# Reading an interface: a minibinder on tagatose 1,6-diphosphate aldolase

The surface covered here belongs to bacterial tagatose 1,6-diphosphate aldolase, or possibly one domain of it. One part is a run of strands: acidic Glu32 and Glu56, polar Thr34, Ser59 and Asn61, and His36, His45 and Tyr79. Beside it, loops present Ala37, Ile38 and His39, then Glu117, Tyr144 and Arg147.

Target sequence: MKFQMDIAPNISTAPLDPGPLKEGELRLELAEFTPHAIHQVPTYHFRMIDAQSGSEAGSINLRLGWDENLTLYAGHFGYGVDEAFRGRRYASRSVTLLKPLAQQHGYTHLWITCNPENIASRRSCELAGAEFIGTVDLPESSQYYARGMRQKCRYRLEVA

Starting binder, 89 residues: MSRIIRRLRRSLRRFVRRFVARARRNPFGGDPDHALNRIYLKQKRKWAKRMGKNPSPELREEVEEERRGLIELLQEAQAEILRELARRR

Folding the sequences together gives this model.
């Protein structure tokens, strides 16, 4: 089967200073720049801090690269918001805050993926301004295929 | 080898069991890669506290060995989750 390549950008993967990342009560704090423990690509790892309470509300990582796994299956972002802080759009607001950093690395767009049945994640992509492009079949080797999932939704996020 | 790696192995075994049980109830819930990466980052904070401002070369190497060991354990945990979920039918 022929993989249809999205044209790879000319990107750098050395860490950059993201500057202050805050919007309202939400602040992203860089915890580490180190390869993702699973995907093994250079990755910024941020904590989502609710400045009003001072509590960590969740986390987001920004993965750098353009391999098949990132562009089709895993996407450039991974995130999760603790249950106590859900409903504040922290996921979409965090994605939006990281667009300038991605642009500084040379990206014109990023990929965000989610399961078709995950309405909350699809809503987060929409709220961040990402465009639904379509679905892609999961390879039989993926953990999602093993769990009975067959497709991922792919959203394109313009960052230029 | 390290007491910390043995402790982390036990903790990850518990995490895998709980994750698989939860995923069997809701196959579309939870992302194991995100959760495993968070475990890694929590341990990195503990290593940073232990090393402090000016760690000795010996402490730096000890922490690096533990870091490499944890990465292997996390990859094993991800693989075990995949094996367990493939057996659910």
């Amino acid at each position: 089967m022929k993989f249809q390549m999205d044209i790879a950008p000319n990107i750098s993967t050395a860490p950059l200073d993201p500057g202050p990342l805050k919007e309202g009560e939400l602040r992203l704090e860089l915890a580490e720049f180190t390869p993702h423990a699973i995907h093994q690509v250079p990755t910024y790892h941020f904590r989502m801090i609710d400045a009003q309470s001072g509590s960590e509300a969740g986390s987001i990582n920004l993965r750098l690269g353009w391999d098949e796994n990132l562009t089709l299956y895993a996407g450039h972002f991974g995130y999760g918001v603790d249950e106590a802080f859900r409903g504040r759009r922290y996921a979409s607001r965090s994605v939006t805050l990281l667009k300038p950093l991605a642009q500084q690395h040379g990206y014109t767009h990023l990929w965000i993926t989610c399961n078709p049945e995950n309405i909350a994640s699809r809503r987060s992509c929409e709220l961040a301004g990402a465009e639904f492009i379509g679905t892609v079949d999961l390879p039989e080797s993926s953990q999602y295929y093993a769990r009975g999932m067959r497709q991922k939704c792919r959203y394109r996020l313009e960052v230029a | 080898m390290s007491r910390i790696i043995r402790r982390l192995r036990r903790s990850l075994r518990r995490f895998v069991r709980r994750f698989v049980a939860r995923a069997r109830r809701n196959p579309f819930g939870g992302d194991p890669d995100h959760a495993l990466n968070r475990i890694y980052l929590k341990q990195k904070r503990k290593w940073a506290k232990r090393m402090g401002k000016n760690p000795s070369p010996e402490l730096r190497e000890e922490v690096e060995e533990e870091r490499r060991g944890l990465i292997e354990l996390l990859q094993e945990a991800q693989a075990e989750i995949l094996r367990e979920l493939a057996r659910r039918r």

The binder lays two helices on this surface. Helix 2 carries Asp33, His34, Asn37, Leu41 and Lys44; helix 3 carries Ile71, Gln78 and Leu82. The loop before helix 2 holds Phe28. Structures and outcomes alike are computed, and no experiment backs them.

Each variant is compared with the incumbent, the best design so far. The first incumbent is the starting binder.

## 1. Positions 44 and 74

Q: The variant is p.Lys44Pro/p.Leu74Val. Binder Lys44, on helix 2, packs against target Glu32 and Thr34 and forms a salt bridge with Glu32. Binder Leu74, on helix 3, only grazes target Ala37 and Ile38. What happens to predicted binding?

A: Predicted binding is weaker, and the incumbent stays. The model gives no reliable placement for the new side chains. A likely reason is that proline removes the charge facing Glu32 and tends to disrupt helices.

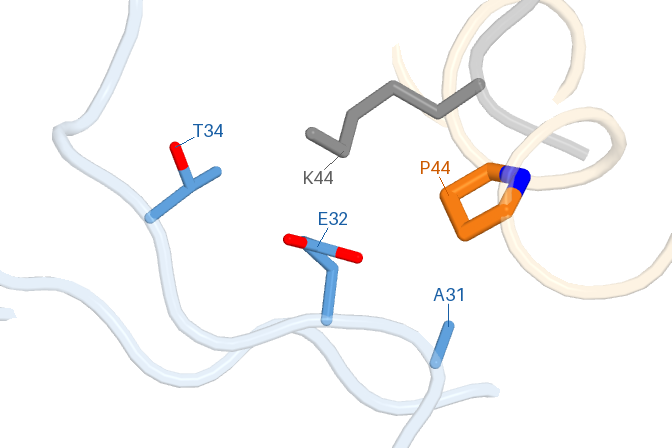
p.Lys44Pro in close-up, old side chain gray, new one orange, with target Ala31, Glu32 and Thr34 in blue. Throughout, dashed lines are the polar contacts of just the one model drawn; a bond that most other predictions lack is treated as absent in the text.

## 2. Positions 28 and 34

Q: The variant is p.Phe28Gly/p.His34Tyr. In the incumbent, loop residue Phe28 rests on target Glu117 and Met149. His34, on helix 2, hydrogen-bonds to target Ser59 and packs on Tyr79. Does the pair help or hurt?

A: It hurts: predicted binding is far weaker, so neither substitution is kept. The new contacts cannot be read with confidence. Tyrosine is bulkier than histidine and may fit poorly, but the two effects are not separated.

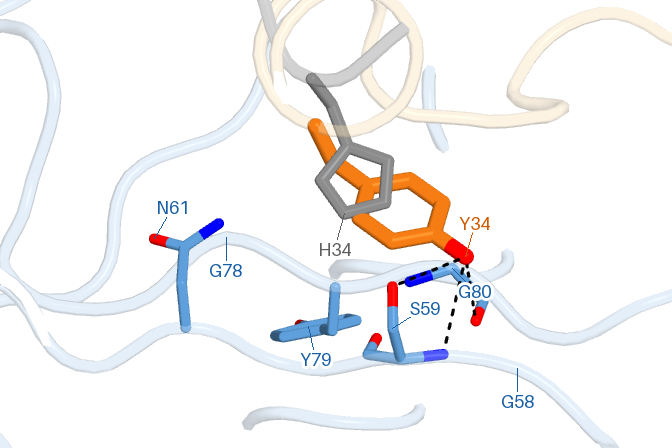
p.His34Tyr in close-up, with target Gly58, Ser59, Asn61, Gly78, Tyr79 and Gly80.

## 3. Positions 44 and 78

Q: The variant is p.Lys44Arg/p.Gln78Arg. Binder Lys44 packs on target Glu32 and Thr34 and pairs with Glu32's charge. Binder Gln78, on helix 3, packs on target Ile38 and hydrogen-bonds to Gln143. Which way does the prediction move?

A: Predicted binding is stronger. The variant becomes the incumbent, carrying Arg44 and Arg78 forward. Arg44 keeps the packing and the salt bridge; Arg78 keeps Ile38 but loses the bond to Gln143. Arginine preserves the positive charge at 44, but the contacts do not explain the gain.

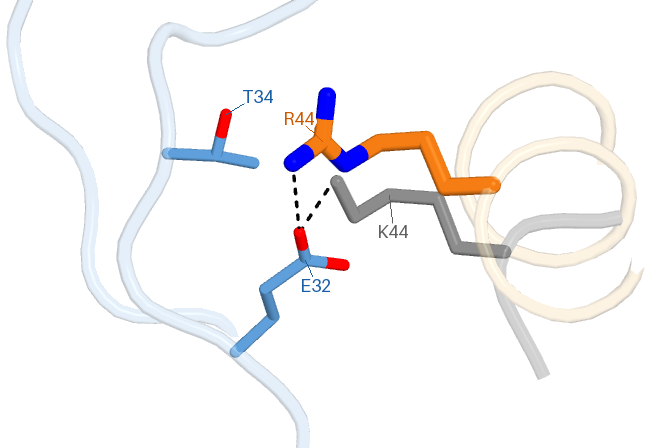
p.Lys44Arg in close-up, with target Glu32 and Thr34.

## 4. Positions 41 and 44

Q: The variant is p.Leu41Gln/p.Arg44Gln. Both sites are on helix 2: Leu41 packs on target His45, while Arg44 packs on Thr34 and Glu32 and holds the salt bridge with Glu32. Can two glutamines take over?

A: Not according to the model: predicted binding is far weaker, and the incumbent is unchanged. No dependable placement emerges for either glutamine. Glutamine is neutral, so the likely cost includes the charge pairing with Glu32.

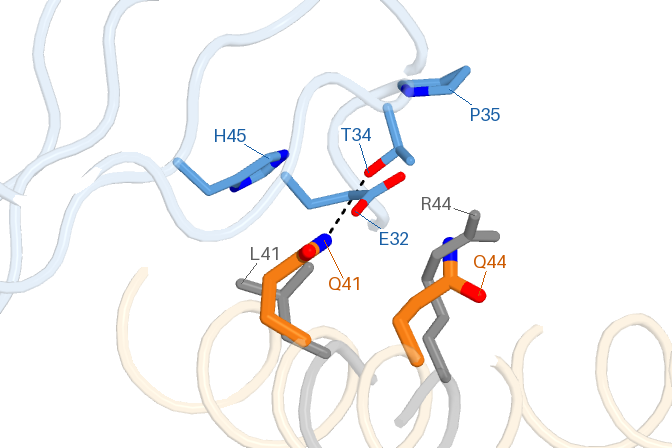
p.Leu41Gln/p.Arg44Gln in close-up, with target Glu32, Thr34, Pro35 and His45.

## 5. Positions 38 and 44

Q: The variant is p.Arg38Lys/p.Arg44Phe. On helix 2, Arg38 forms a salt bridge with target Glu56, and Arg44 forms one with Glu32 while packing on Glu32 and Thr34. What does the swap do?

A: The incumbent survives, because predicted binding is far weaker. Lys38 now comes only loosely near target Ser59 and Asp82. Phe44 still lies on Glu32 and Thr34, and the unchanged His34 loses its packing on Ser59. Phenylalanine has no charge to offer Glu32, which probably matters.

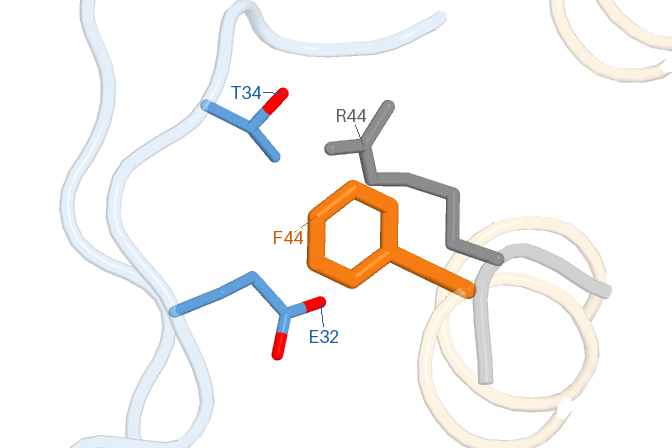
p.Arg44Phe in close-up, with target Glu32 and Thr34.

## 6. Positions 28 and 86

Q: The variant is p.Phe28Trp/p.Ala86Phe. Loop residue Phe28 packs on target Glu117. Ala86, near the end of helix 3, has only slight contact with target Ala146. How does the variant compare?

A: Predicted binding is stronger, and Trp28 and Phe86 join the incumbent. Trp28 spreads over target Glu117, Asn118 and Ile119, while Phe86 makes only light contact with Arg147. The larger aromatic surface may contribute, though the pair gives neither residue sole credit.

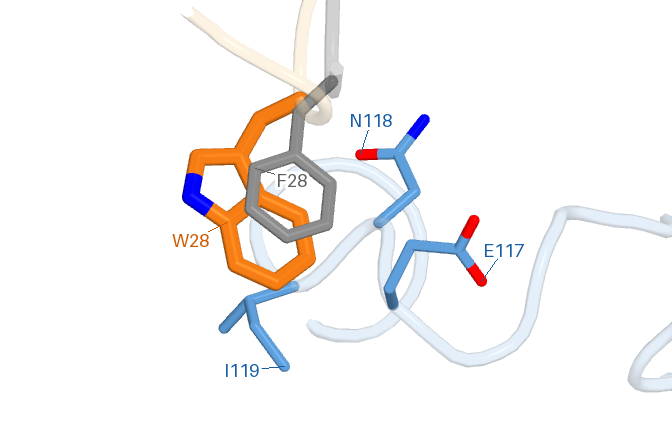
p.Phe28Trp in close-up, with target Glu117, Asn118 and Ile119.

## 7. Positions 78 and 83

Q: The variant is p.Arg78Lys/p.Arg83Gln. On helix 3, Arg78 packs on target Ile38 and hydrogen-bonds to Tyr144; Arg83 has no lasting contact with the target. Does anything change?

A: Predicted binding is essentially unchanged, so the incumbent keeps both arginines. Lys78 packs on Tyr144 instead, and Gln83 remains without a stable partner. Lysine retains the positive charge at 78, which may be why the exchange is tolerated.

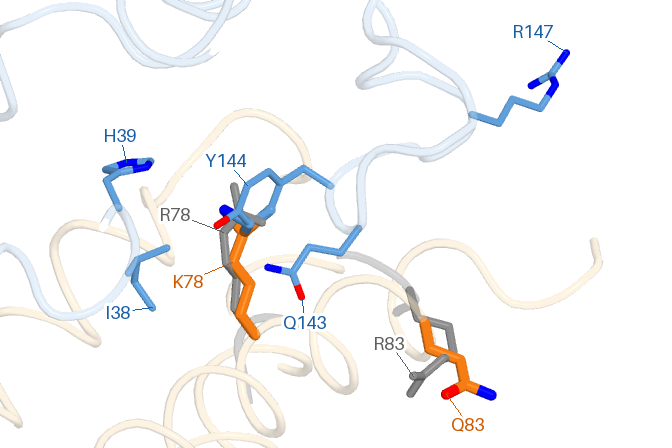
p.Arg78Lys/p.Arg83Gln in close-up, with target Ile38, His39, Gln143, Tyr144 and Arg147.

## 8. Positions 44 and 74

Q: The variant is p.Arg44Leu/p.Leu74Ile. Binder Arg44 packs on target Glu32 and Thr34, hydrogen-bonds to Thr34 and forms a salt bridge with Glu32. Leu74 skims target Ala37 and Ile38. What is the prediction?

A: Predicted binding is far weaker; the incumbent holds. Neither new side chain has a placement worth interpreting. Leucine can neither pair with Glu32's charge nor hydrogen-bond to Thr34, a plausible cause.

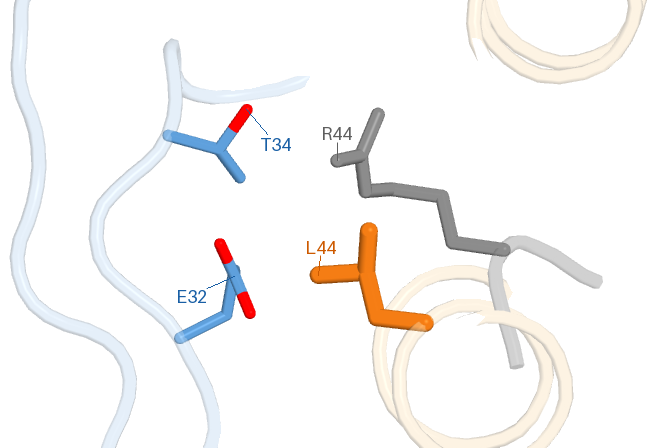
p.Arg44Leu in close-up, with target Glu32 and Thr34.

## 9. Positions 37 and 86

Q: The variant is p.Asn37Leu/p.Phe86Trp. Asn37, on helix 2, packs on target His36, and its side chain hydrogen-bonds to His45 and to the backbone of Ala37. Phe86, on helix 3, lightly meets Arg147. Is this an improvement?

A: No. Predicted binding is far weaker, and the incumbent remains. The modelled position of the variant is too uncertain to list new contacts. Leucine's side chain cannot hydrogen-bond, so losing Asn37's polar links is a likely factor.

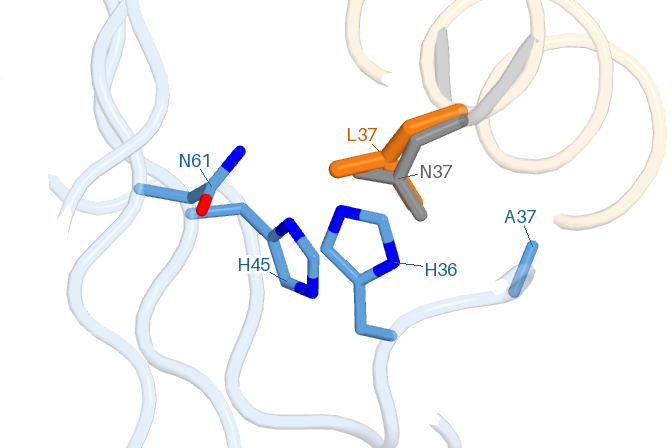
p.Asn37Leu laid onto the earlier design's pose, with target His36, Ala37, His45 and Asn61.

## 10. Positions 33 and 44

Q: The variant is p.Asp33Leu/p.Arg44Asn. Asp33, early in helix 2, packs on target Ile38 and hydrogen-bonds to His39. Arg44 packs on Glu32 and Thr34, with a salt bridge to the former and a hydrogen bond to the latter. Where does this lead?

A: To far weaker predicted binding, with the incumbent retained. The new contacts are unresolved. Leucine gives up hydrogen bonding at 33 and asparagine gives up charge at 44; either loss could contribute.

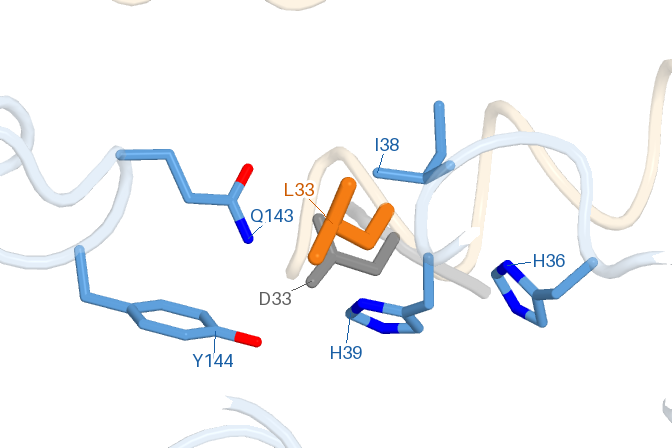
p.Asp33Leu in close-up, with target His36, Ile38, His39, Gln143 and Tyr144.

## 11. Positions 4 and 28

Q: The variant is p.Ile4Leu/p.Trp28Gly. Ile4, on helix 1, has no lasting target contact. Trp28, in the loop, covers target Glu117, Asn118 and Ile119. What follows from changing both?

A: Predicted binding is stronger, so Leu4 and Gly28 enter the incumbent. Leu4 still has no stable target contact, and Gly28 merely brushes Glu117 and Asn118. The contacts do not explain the gain, but they suggest that a large aromatic at 28 is not essential.

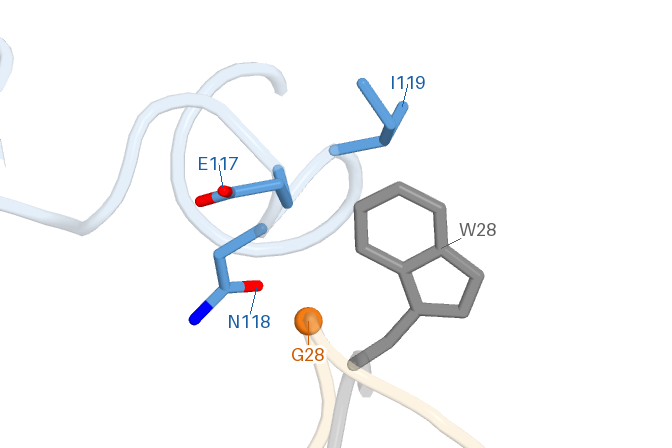
p.Trp28Gly in close-up, with target Glu117, Asn118 and Ile119.

## 12. Positions 34 and 37

Q: The variant is p.His34Asn/p.Asn37Asp. In the incumbent, His34 packs on target Ser59, Gly78 and Tyr79, and its side chain hydrogen-bonds to Ser59, Asn61 and the backbone of Gly80. Asn37 packs on His36 and bonds to His45 and the Ala37 backbone. Do these near relatives suffice?

A: Predicted binding is far weaker, and both original residues stay. Asn34 bonds to target Asn61 and Arg63 and packs on Gly78, but loses Ser59, Tyr79 and Gly80. Asp37 keeps its listed contacts, and binder Asp31 gains a salt bridge with target Lys152. Asparagine's smaller side chain probably covers less than histidine's.

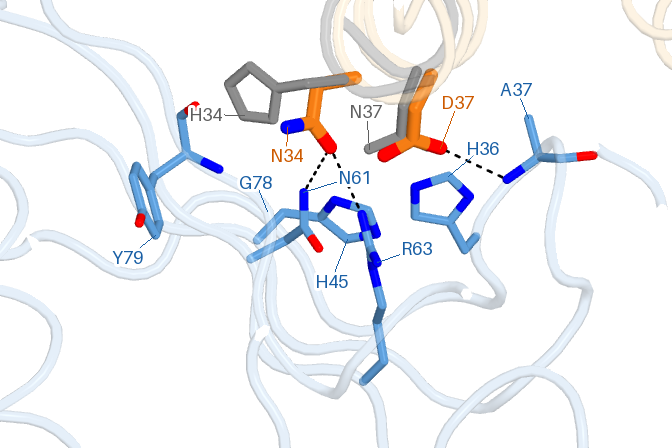
p.His34Asn/p.Asn37Asp in close-up, with target His36, Ala37, His45, Asn61, Arg63, Gly78 and Tyr79.

## 13. Positions 34 and 86

Q: The variant is p.His34Ser/p.Phe86Asp. His34 has the packing and hydrogen bonds just described; Phe86 now packs on target Ala146 and Arg150. What does the model say?

A: The incumbent is kept, since predicted binding is far weaker. Ser34 has only marginal contact with target Asn61, Gly78 and Tyr79, and Asp86 retains Ala146 but not Arg150. Serine is probably too small to replace histidine's contacts.

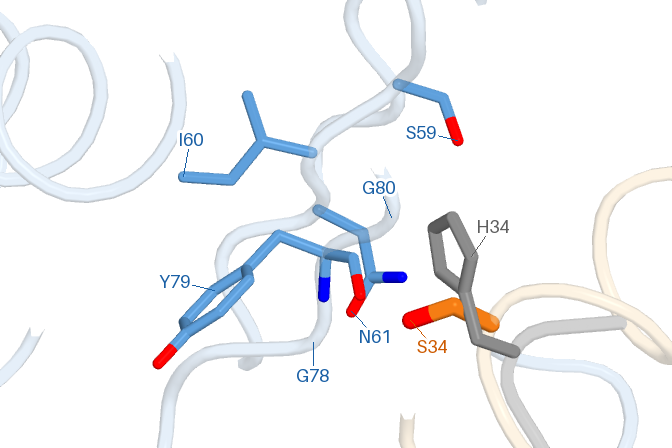
p.His34Ser in close-up, with target Ser59, Ile60, Asn61, Gly78, Tyr79 and Gly80.

## 14. Positions 44 and 86

Q: The variant is p.Arg44Tyr/p.Phe86Glu. Arg44 packs on target Glu32 and Thr34 and forms the salt bridge with Glu32; Phe86 packs on Ala146 and Arg150. Can the new pair compete?

A: Predicted binding is weaker, and the incumbent is untouched. Tyr44 still packs on Glu32 and Thr34, but without the salt bridge, while Glu86 is just within reach of Arg147. Loss of positive charge at 44 is a reasonable explanation, though Glu86 may share the blame.

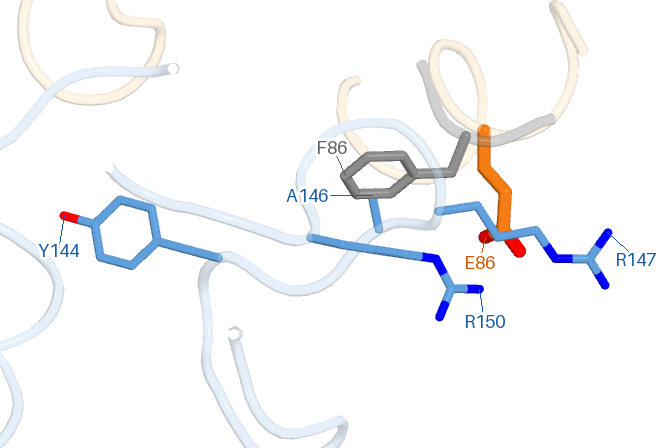
p.Phe86Glu in close-up, with target Tyr144, Ala146, Arg147 and Arg150.

## 15. Positions 41 and 78

Q: The variant is p.Leu41Lys/p.Arg78Glu. Leu41 packs on target His45 from helix 2, and Arg78 packs on Ile38 from helix 3. How does binding respond in the model?

A: Predicted binding is far weaker, leaving the incumbent in place. No trustworthy contacts emerge for either new residue. Lysine puts a charge where a greasy side chain packed, a possible cause, but the effect of Glu78 cannot be separated.

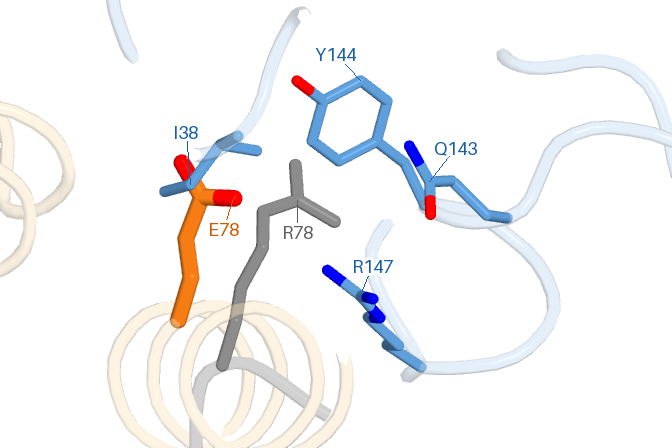
p.Arg78Glu in close-up, with target Ile38, Gln143, Tyr144 and Arg147.

## 16. Positions 44 and 86

Q: The variant is p.Arg44Ala/p.Phe86Ala. Arg44 contributes its packing on target Glu32 and Thr34 and the Glu32 salt bridge; Phe86 lies on Ala146 and Arg150. What if both are trimmed to alanine?

A: Predicted binding is far weaker, so the incumbent persists. The resulting contacts are unclear. Alanine is small and uncharged, so it likely forfeits the charge pairing at 44 and the aromatic bulk at 86.

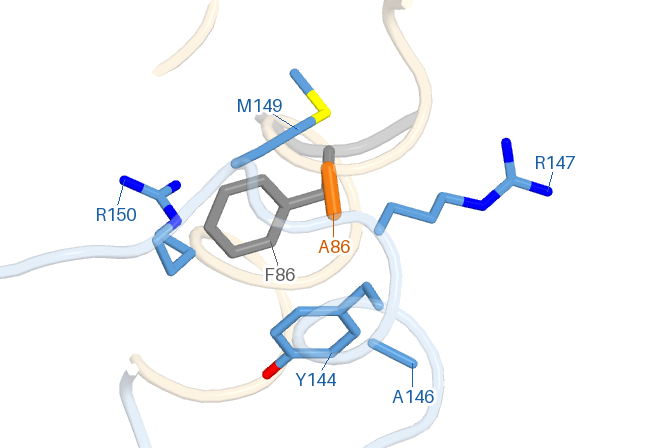
p.Phe86Ala in close-up, with target Tyr144, Ala146, Arg147, Met149 and Arg150.

## 17. Positions 37 and 44

Q: The variant is p.Asn37Tyr/p.Arg44Tyr. Asn37 packs on target His36 and hydrogen-bonds to His45 and the Ala37 backbone. Arg44 packs on Glu32 and Thr34 and forms a salt bridge with Glu32. Do two tyrosines serve?

A: They do not in this prediction: binding is far weaker and the incumbent stands. The modelled placement is too doubtful to assign contacts. Tyrosine is much larger than asparagine and lacks arginine's charge, so either site may contribute.

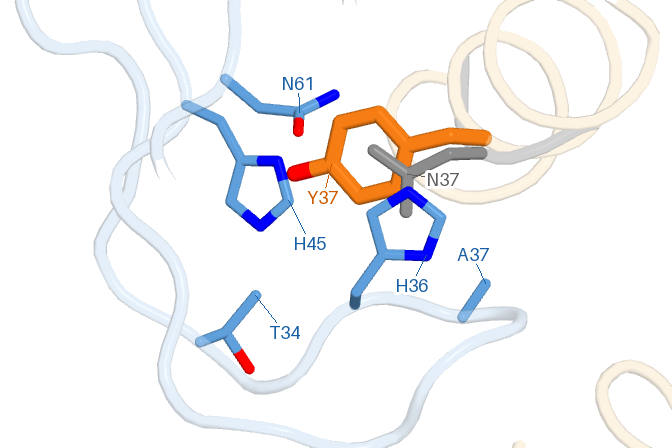
p.Asn37Tyr laid onto the earlier design's pose, with target Thr34, His36, Ala37, His45 and Asn61.

## 18. Positions 38 and 41

Q: The variant is p.Arg38Gln/p.Leu41Phe. Arg38 now sits only loosely by target Glu56 and Ser59, while Leu41 packs on His45. What is the effect?

A: Predicted binding is far weaker, and both substitutions are dropped. Gln38 stays loosely near Ser59 alone. Phe41 packs on target Ala31, Glu32 and His45, so broader contact does not rescue the variant. Phenylalanine's bulk may be unwelcome, but the contacts do not settle it.

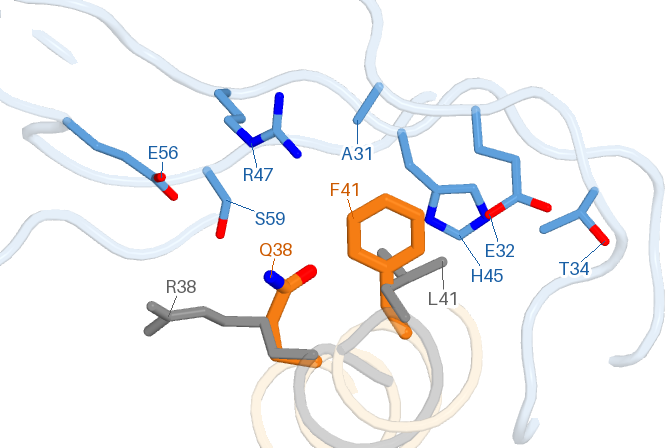
p.Arg38Gln/p.Leu41Phe in close-up, with target Ala31, Glu32, Thr34, His45, Arg47, Glu56 and Ser59.

## The overall best

The best design is the incumbent from variant 11. Relative to the start it carries p.Ile4Leu/p.Phe28Gly/p.Lys44Arg/p.Gln78Arg/p.Ala86Phe, and its predicted binding is far stronger.

Final binder: MSRLIRRLRRSLRRFVRRFVARARRNPGGGDPDHALNRIYLKQRRKWAKRMGKNPSPELREEVEEERRGLIELLQEARAEILRELFRRR

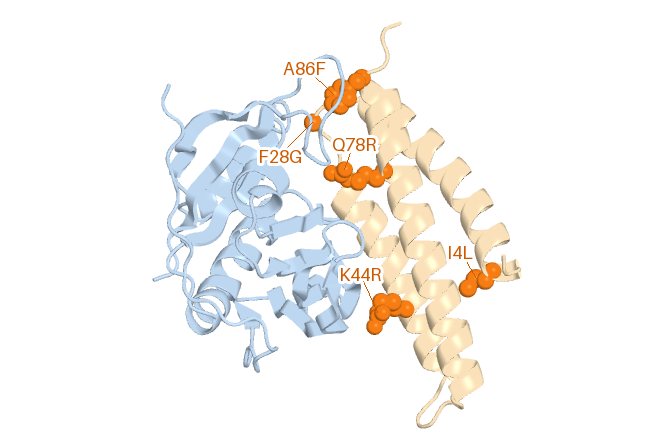
The whole final complex, target pale blue and binder pale orange, with side chains that differ from the start as orange spheres.

## What this target wants from a binder

The predictions favor a positive side chain at binder position 44, facing target Glu32. Arginine is in the best design, and every uncharged replacement tried there ranks lower, always alongside another substitution.

At 34, they favor histidine, which reaches target Ser59, Asn61, Tyr79 and Gly80; tyrosine, asparagine and serine all accompany large losses. At 37, they favor asparagine, beside target His36, Ala37 and His45. Even aspartate, with the same listed contacts, appears in a much weaker variant, though His34 changes too.

Leucine at 41 suits target His45 better than the glutamine, lysine or phenylalanine tried, again in pairs. Asp33 and Arg38 are worth keeping, on thinner evidence. On helix 3, position 78 accepts arginine or lysine, while glutamate appears only in a far weaker pair. Phenylalanine at 86, near target Ala146 and Arg150, belongs to the best design, but its own share is unproven.

Position 28 is more permissive: glycine is present in the best design despite its small contact. What to avoid, on these predictions, is removing the charge opposite Glu32 or disturbing His34 and Asn37, and assuming that more contact always means stronger binding.